# Mutations in a nanobody designed against a Jiangellaceae YdeI/OmpD-associated protein

The target was the bacteriocin-protection, YdeI or OmpD-associated protein from Jiangellaceae.

Target sequence: MATAEFEALLIDDDGPGCGFALPFDPKAAYGKARAPVLVSVNGTPPFRTTVAVYGGAGWIGLRKAQRADLGVDVGDTVHVAIEPDDQPRVVDVPRELSAALAADPAALRAYESMSFSHRKRYADWIAEGRKQQTRDERAAKAVRMITDGDRTP

Starting nanobody, numbered sequentially along the chain: EVQLVESGGGVVQPGGSLRLSCAASGFTISDSYMSWVRQAPGKGPEWVSWIDGKTSVKFYADSVKGRFTISRDNSKNTLYLQMNSLRPEDTALYYCARDKSPYPSGNYDYSSQGTLVTVSS

Structure prediction before any mutation:
Amino acid sequence: MATAEFEALLIDDDGPGCGFALPFDPKAAYGKARAPVLVSVNGTPPFRTTVAVYGGAGWIGLRKAQRADLGVDVGDTVHVAIEPDDQPRVVDVPRELSAALAADPAALRAYESMSFSHRKRYADWIAEGRKQQTRDERAAKAVRMITDGDRTP
Amino acid sequence: EVQLVESGGGVVQPGGSLRLSCAASGFTISDSYMSWVRQAPGKGPEWVSWIDGKTSVKFYADSVKGRFTISRDNSKNTLYLQMNSLRPEDTALYYCARDKSPYPSGNYDYSSQGTLVTVSS
Repeated sequence: MATAEFEALLIDDDGPGCGFALPFDPKAAYGKARAPVLVSVNGTPPFRTTVAVYGGAGWIGLRKAQRADLGVDVGDTVHVAIEPDDQPRVVDVPRELSAALAADPAALRAYESMSFSHRKRYADWIAEGRKQQTRDERAAKAVRMITDGDRTP
Repeated sequence: EVQLVESGGGVVQPGGSLRLSCAASGFTISDSYMSWVRQAPGKGPEWVSWIDGKTSVKFYADSVKGRFTISRDNSKNTLYLQMNSLRPEDTALYYCARDKSPYPSGNYDYSSQGTLVTVSS
């Protein structure tokens, strides 16, 4: 497995949002364009993501919370290290969602039957709540939406 | 005529450092993809690192990441490999090569003869 290192300009693009383009073809380097990867920005511990494809180029998005934690924003140049991620993909389910699903076995089964992407959307939406009350309310709403067959919040 | 001439090999203790150089003539590193490759005694060639001479995008083998740094100086038309935290298993003949591909493919059209690095107490 090879690690790529480069400098990248953070930009905000209408399609993919804030992030940076890969300066190489991920299909050629990794065998697939939408490859699961580990990404480190400015030497920080790596995070897991999947390469997106926009305009024929590979792309790594950085969420607002990630940018805040890293102390970076649009217009900054960052040092990137990226490598293939060969570990099983696991959603980091917030405790509020875990607790709500544990209380509702049908919702738990429906949630577990969803794709990785759909499970992650619910988990991330809940975790992005800054206040405990917001996370609790989102978890309760998520259980109702999942039970109703909604795949996204 | 394309030539690649390497230097900087030698004997070093574990934990030590060496810097290898590879001077290119007959082409410009800034328009090329370049690799370092090593061959340990009794083993086949092992790719170590790759650089896009134009953009400075770099790739590293897992066995060397965090310890080795590839770089180039376009004004001297020279490729470098800084090797830190050397281990006995890094003992090998190291050579530089021009890679034909825009990623580490192992498809080289020219290579140097090699310089021996020995990591031994």

Every structure and binding outcome described here came from computation, and none was measured in an experiment.

1. Mutating binder Phe59 to His weakened predicted binding. The phenyl ring, on the strand following CDR2, had rested against target Ala4, Phe24 and Ala29, whereas the histidine variant could not be placed reliably on the target. The smaller, more polar imidazole was probably a poor partner for these three nonpolar side chains. The starting design remained the current lead.

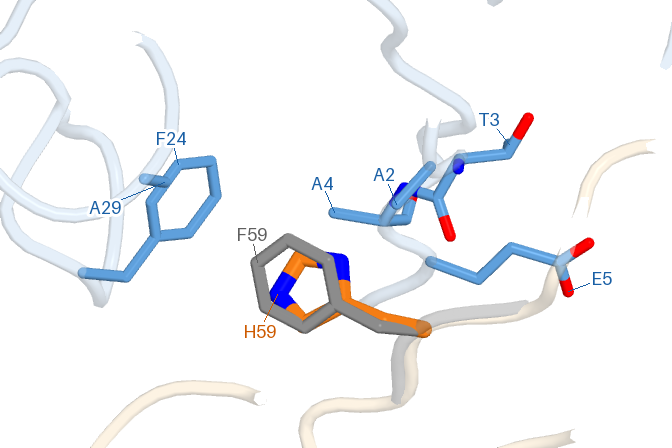
Phe59 to His, laid onto the earlier pose, with the old side chain in gray, the new one in orange and target residues, including Ala4, Phe24 and Ala29, in blue. Each close-up shows one of several predicted models, with close polar atoms joined by dashes; a bond that most other predictions lack is treated as absent in the text.

2. Binder Ser56 to Arg, in CDR2, gave a predicted loss. Serine had only grazed target Glu5. Although a long, positive side chain could in principle reach that carboxylate, no dependable complex was modelled, and the marginal contact of the serine did not explain why. The mutation was not kept in this round.

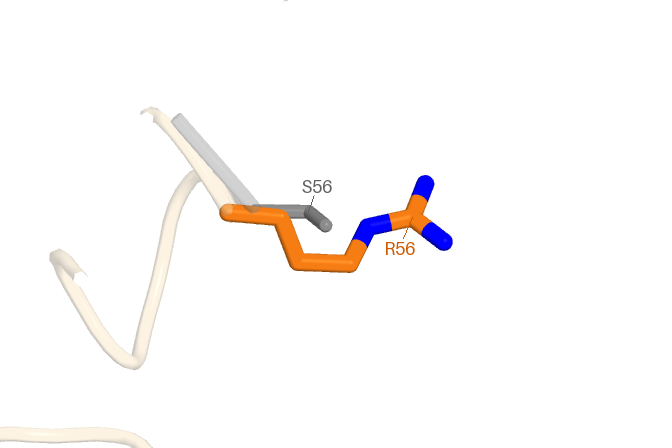
Ser56 to Arg, with no target residue near enough to be drawn.

3. Binder Thr55 to Leu and Pro102 to Gly were made together, and predicted binding was weaker. Neither original residue had touched the target consistently, yet the variant had no well-defined binding mode. Replacing a rigid proline with glycine may have loosened CDR3, but the contacts offered no explanation and the two effects were not separated. Both mutations were dropped.

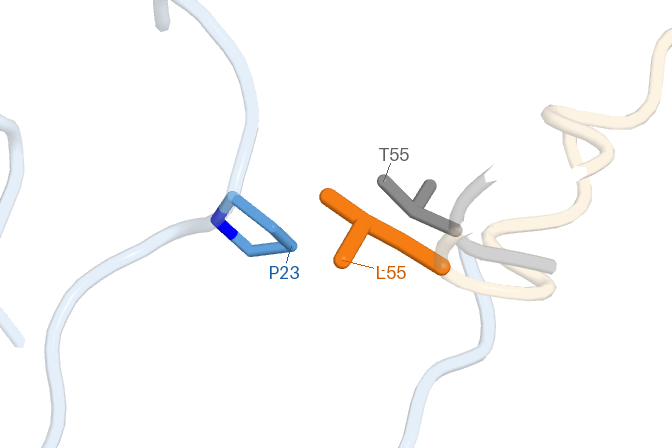
Thr55 to Leu, shown with target Pro23.

4. A change of binder Lys58 to Asp produced a predicted loss and was discarded. Lys58 had formed a backbone-to-backbone hydrogen bond with target Glu5, and the variant found no reliable position. Aspartate has the same backbone groups, so the likelier cause was the side chain, which replaced a positive charge with a negative one near an acidic target residue.

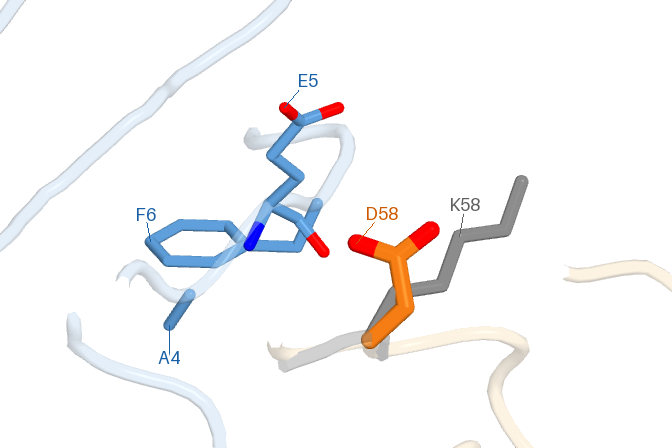
Lys58 to Asp, laid onto the earlier pose beside target Ala4, Glu5 and Phe6.

5. With binder Val57 changed to Leu and Phe59 to Leu, predicted binding was weaker. Val57 had lain against target Pro23, and Phe59 against target Ala4, Phe24 and Ala29; the placement of the double mutant was uncertain. Both positions stayed hydrophobic, which suggested that shape mattered at one or both: leucine reaches further than valine and lacks the flat face of phenylalanine. The current lead was unchanged.

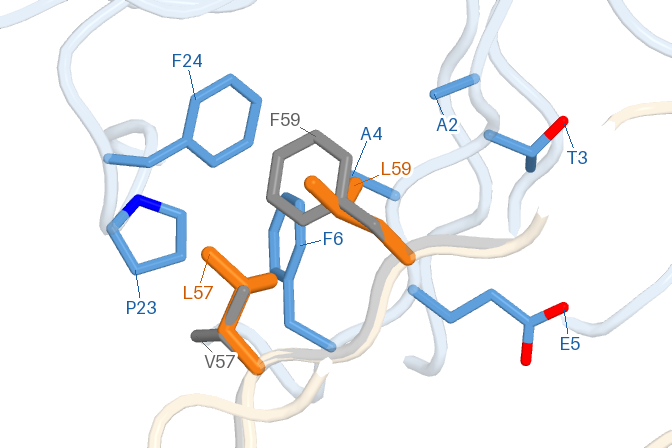
Val57 to Leu and Phe59 to Leu, laid onto the earlier pose near target Ala4, Phe6, Pro23 and Phe24.

6. Binder Lys58 to Ala, combined with Tyr108 to Phe, led to a predicted loss. Lys58 had been hydrogen-bonded through its backbone to target Glu5, while Tyr108, in CDR3, had made no persistent target contact. The variant yielded no trustworthy complex. Removing a positive charge near Glu5 was a plausible cause, although an indirect effect of losing the tyrosine hydroxyl could not be excluded. Neither mutation was retained.

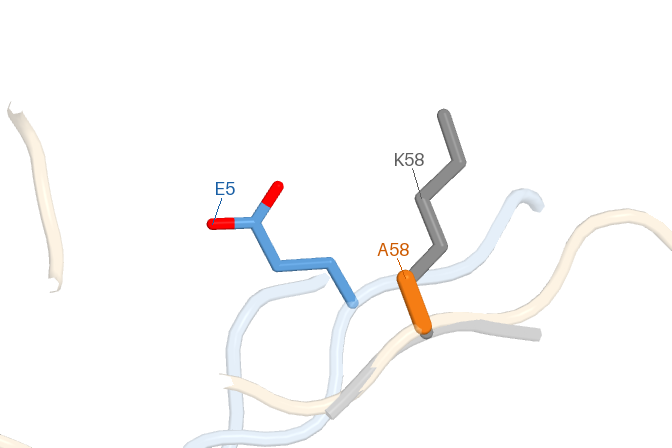
Lys58 to Ala, laid onto the earlier pose next to target Glu5.

7. Binder Thr55 to Ile and Ser56 to Arg together gave a predicted gain. Where serine had only brushed target Glu5, Arg56 donated a hydrogen bond to the backbone of target Pro23, and the neighboring binder Val57 gained a contact with target Phe6. Ile55, like the threonine before it, made no lasting contact.

Because the same arginine had been unfavorable alone in round 2, its effect appeared to depend on its neighbor. Isoleucine may have helped to orient the CDR2 loop, but it was never tested alone, so the gain belonged to the pair. The double mutant became the current lead.

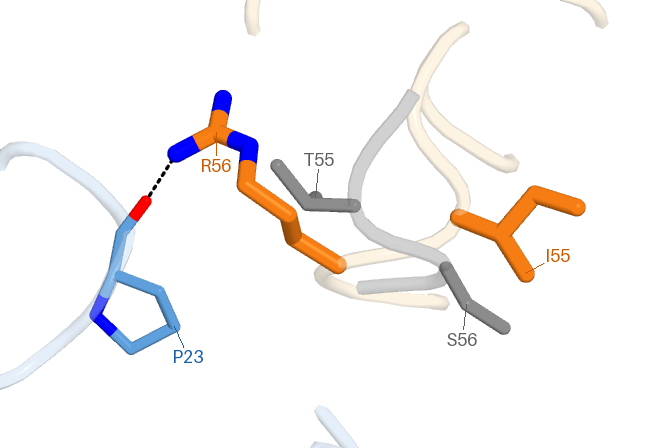
Thr55 to Ile and Ser56 to Arg, shown with target Pro23.

8. Changing binder Arg56 to Leu and Val57 to Tyr made predicted binding much weaker. In the current lead, Arg56 bonded to the backbone of target Pro23 and Val57 sat against target Phe6; the variant had no credible docked arrangement. A leucine side chain cannot donate that hydrogen bond, and tyrosine may have been too bulky for the space that valine occupied. Both mutations were rejected.

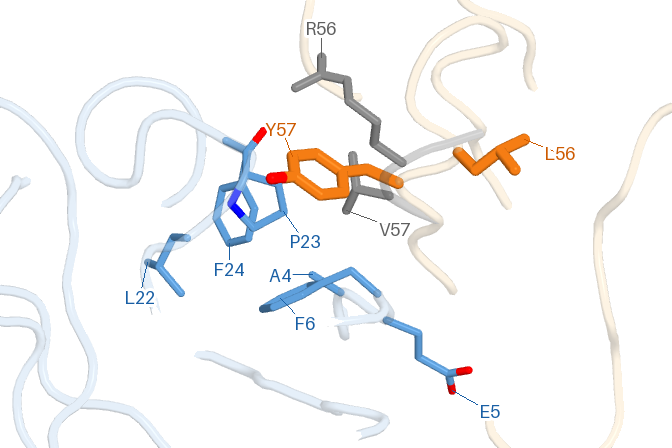
Arg56 to Leu and Val57 to Tyr, laid onto the earlier pose near target Glu5, Phe6, Pro23 and Phe24.

9. Binder Ile29 to Leu and Lys58 to Arg strengthened predicted binding. Position 29, in CDR1, had no regular contact with the target before or after, and Arg58 kept the backbone hydrogen bond to target Glu5. No new contact therefore accounted for the gain. The broad, charged guanidinium group might have complemented the acidic surroundings better than the amine of lysine, though no salt bridge was seen there. Both mutations were carried forward.

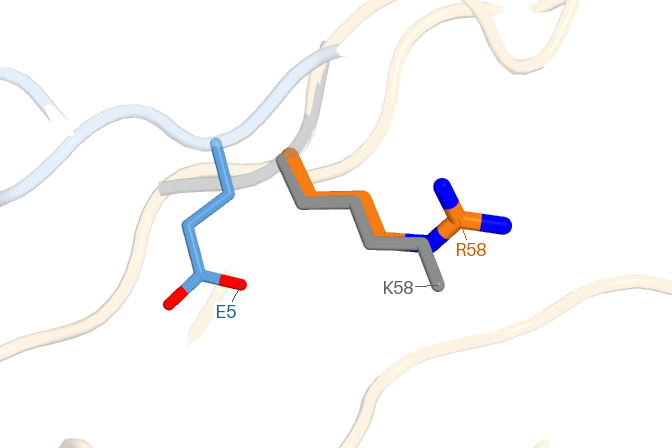
Lys58 to Arg, shown with target Glu5.

10. The pairing of binder Arg56 to His with Phe59 to Leu caused a large predicted loss. In the current lead, Arg56 now only skimmed target Glu5, Phe6, Glu7 and Pro23, while Phe59 still covered target Ala4, Phe24 and Ala29. The variant could not be positioned with confidence. As in round 5, removal of the phenyl ring was a likely contributor, but in both rounds a second mutation came with it. The current lead was kept.

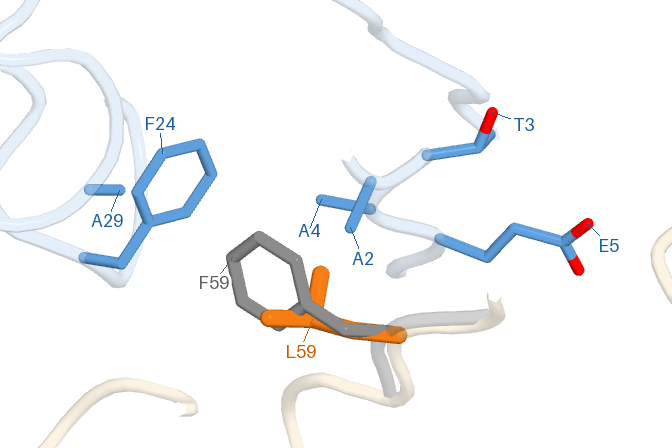
Phe59 to Leu, laid onto the earlier pose near target Ala4, Phe24 and Ala29.

11. Reverting binder Arg58 to Lys resulted in weaker predicted binding. Both residues made the backbone hydrogen bond to target Glu5, so the contacts did not distinguish them. With binder Leu29 still in place, however, this round isolated position 58 and showed a preference for arginine, perhaps for its longer reach and more widely spread charge. Arg58 was retained.

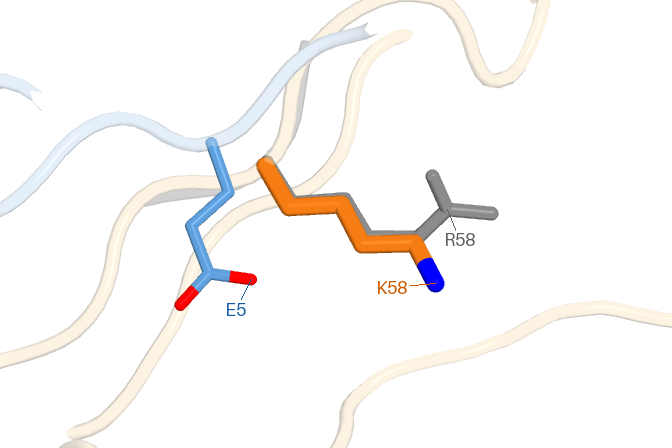
Arg58 to Lys, shown with target Glu5.

12. When binder Val57 was changed to Tyr and Phe59 to Gln, predicted binding became far weaker. Valine had contacted target Phe6 and Pro23, and phenylalanine the adjoining patch of target Ala4, Phe24 and Ala29. No reliable complex emerged for the variant. Crowding at position 57, a polar amide on a nonpolar surface at position 59, or both could have been responsible. Neither mutation was adopted.

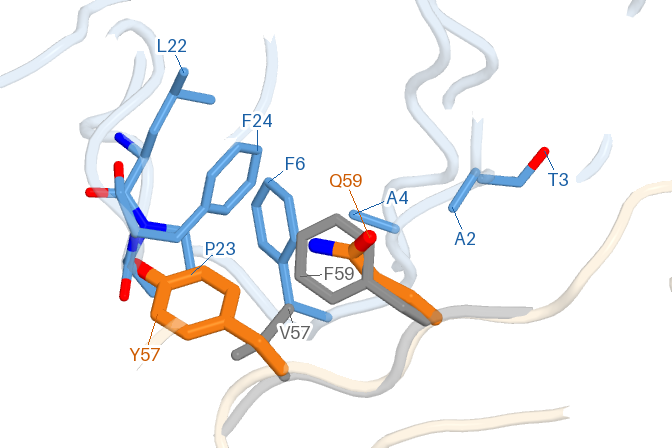
Val57 to Tyr and Phe59 to Gln, laid onto the earlier pose near target Ala4, Phe6, Pro23 and Phe24.

13. Binder Arg58 to Asp brought a large predicted loss. The backbone pairing with target Glu5 gave way to an ill-defined binding mode, echoing round 4. Single mutations at this position thus placed arginine above lysine and both above aspartate, an order consistent with attraction or repulsion between this side chain and the nearby glutamate. The current lead kept its arginine.

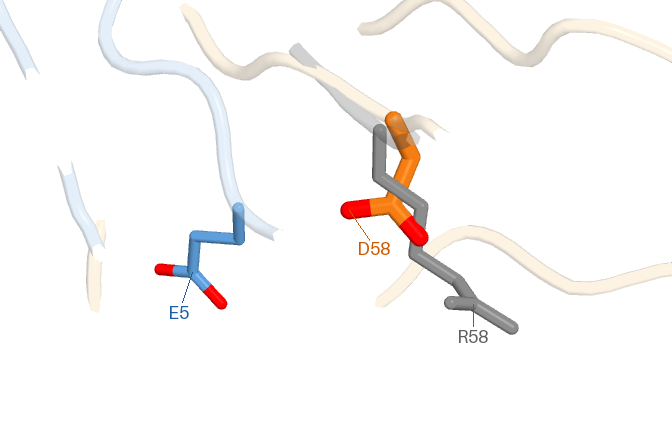
Arg58 to Asp, laid onto the earlier pose next to target Glu5.

14. Mutation of binder Tyr103 to Val, in CDR3, yielded a predicted gain. Tyrosine had leaned on Ala28 and Ala29 in a target helix. Valine kept both contacts and added one with target Phe24, and the nanobody shifted on the target. The compact, branched side chain probably let CDR3 settle closer to the nonpolar patch that binder Phe59 also occupied. This variant became the current lead.

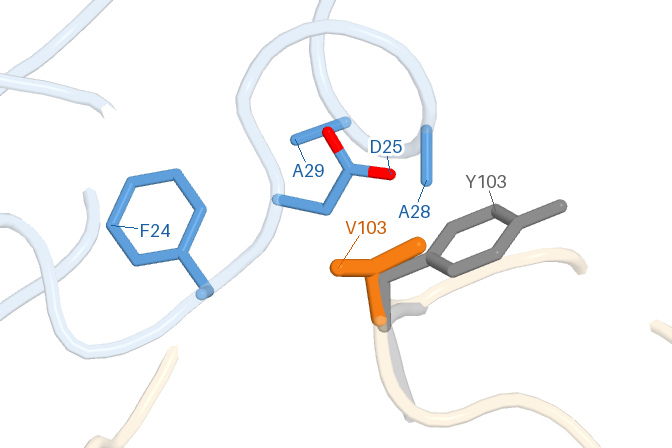
Tyr103 to Val, with the old binder laid onto the new pose near target Phe24, Asp25, Ala28 and Ala29.

15. After binder Val57 was changed to Asn, predicted binding was much weaker. Valine had been in contact with the ring of target Phe6, whereas the variant had no convincing placement. Asparagine is close to valine in size, so polarity was the more likely problem: its amide would have given up hydrogen bonds to water for little return against a phenyl ring. Val57 stayed.

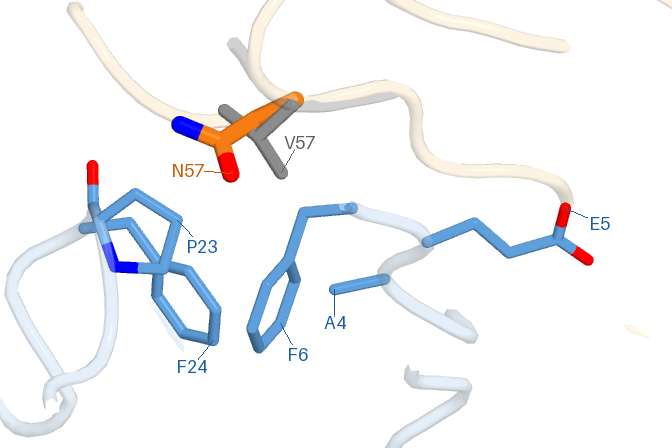
Val57 to Asn, laid onto the earlier pose near target Phe6, Pro23 and Phe24.

16. Binder Arg56 to Asn and Val103 to Leu together produced a predicted loss. Leu103 touched the same target residues as valine, namely Phe24, Ala28 and Ala29. Asn56 kept faint contacts with target Glu5 and Phe6 but lost those with Glu7 and Pro23, and binder Val57 no longer rested on target Phe6. That lost packing may have explained the result, although either mutation could have displaced the valine. Both were set aside.

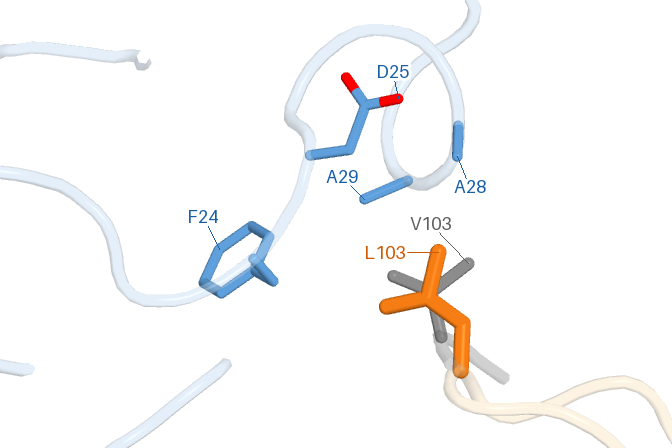
Val103 to Leu, shown with target Phe24, Asp25, Ala28 and Ala29.

17. Binder Arg56 to Lys left predicted binding essentially unchanged. Lysine made glancing contacts with target Glu5, Phe6 and Pro23, as arginine had, and lacked only the faint contact with Glu7. At this peripheral position, one long, positively charged side chain apparently served about as well as the other. The current lead, with Arg56, was kept.

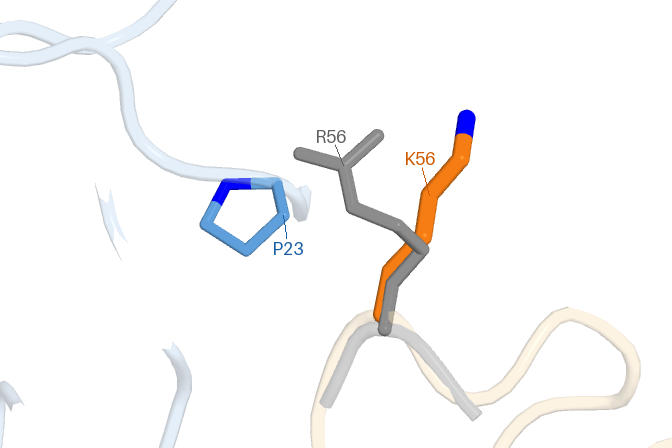
Arg56 to Lys, shown with target Pro23.

The best design overall was the one from round 14, whose predicted binding was much stronger than that of the starting nanobody. It carried Ile29 to Leu, Thr55 to Ile, Ser56 to Arg, Lys58 to Arg and Tyr103 to Val.

Final sequence: EVQLVESGGGVVQPGGSLRLSCAASGFTLSDSYMSWVRQAPGKGPEWVSWIDGKIRVRFYADSVKGRFTISRDNSKNTLYLQMNSLRPEDTALYYCARDKSPVPSGNYDYSSQGTLVTVSS

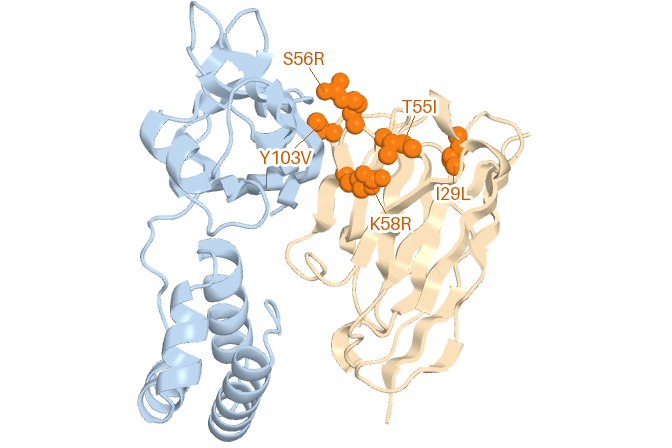
The whole final complex, with the target in pale blue, the binder in pale orange and the side chains that differ from the start as orange spheres.

The predictions favored a binder that ran alongside the target's N-terminal segment, with backbone hydrogen bonds from binder Arg58, Tyr60 and Asp62 to target Glu5, Thr3 and Met1, respectively. Binder Trp47 lay against target Ala2, and binder Lys65 formed a salt bridge with target Glu83, which was also close to the like charge of binder Asp62. Binder positions 47, 60, 62 and 65 were never varied, so their side-chain preferences remained unknown.

Beside this backbone pairing, the predictions favored closely fitting nonpolar side chains: valine at binder position 57 against target Phe6, phenylalanine at 59 over target Ala4, Phe24 and Ala29, and a compact valine in place of tyrosine at 103 against target Phe24, Ala28 and Ala29. Position 58 did best with a positive charge, preferably arginine. Position 56 accepted arginine or lysine when Ile55 was present, although arginine was unfavorable next to the original threonine. The clearest things to avoid were aspartate at 58 and polar replacements at 57 or 59. Larger residues at 57 and leucine at 59 also accompanied predicted losses, but were tested only alongside other mutations.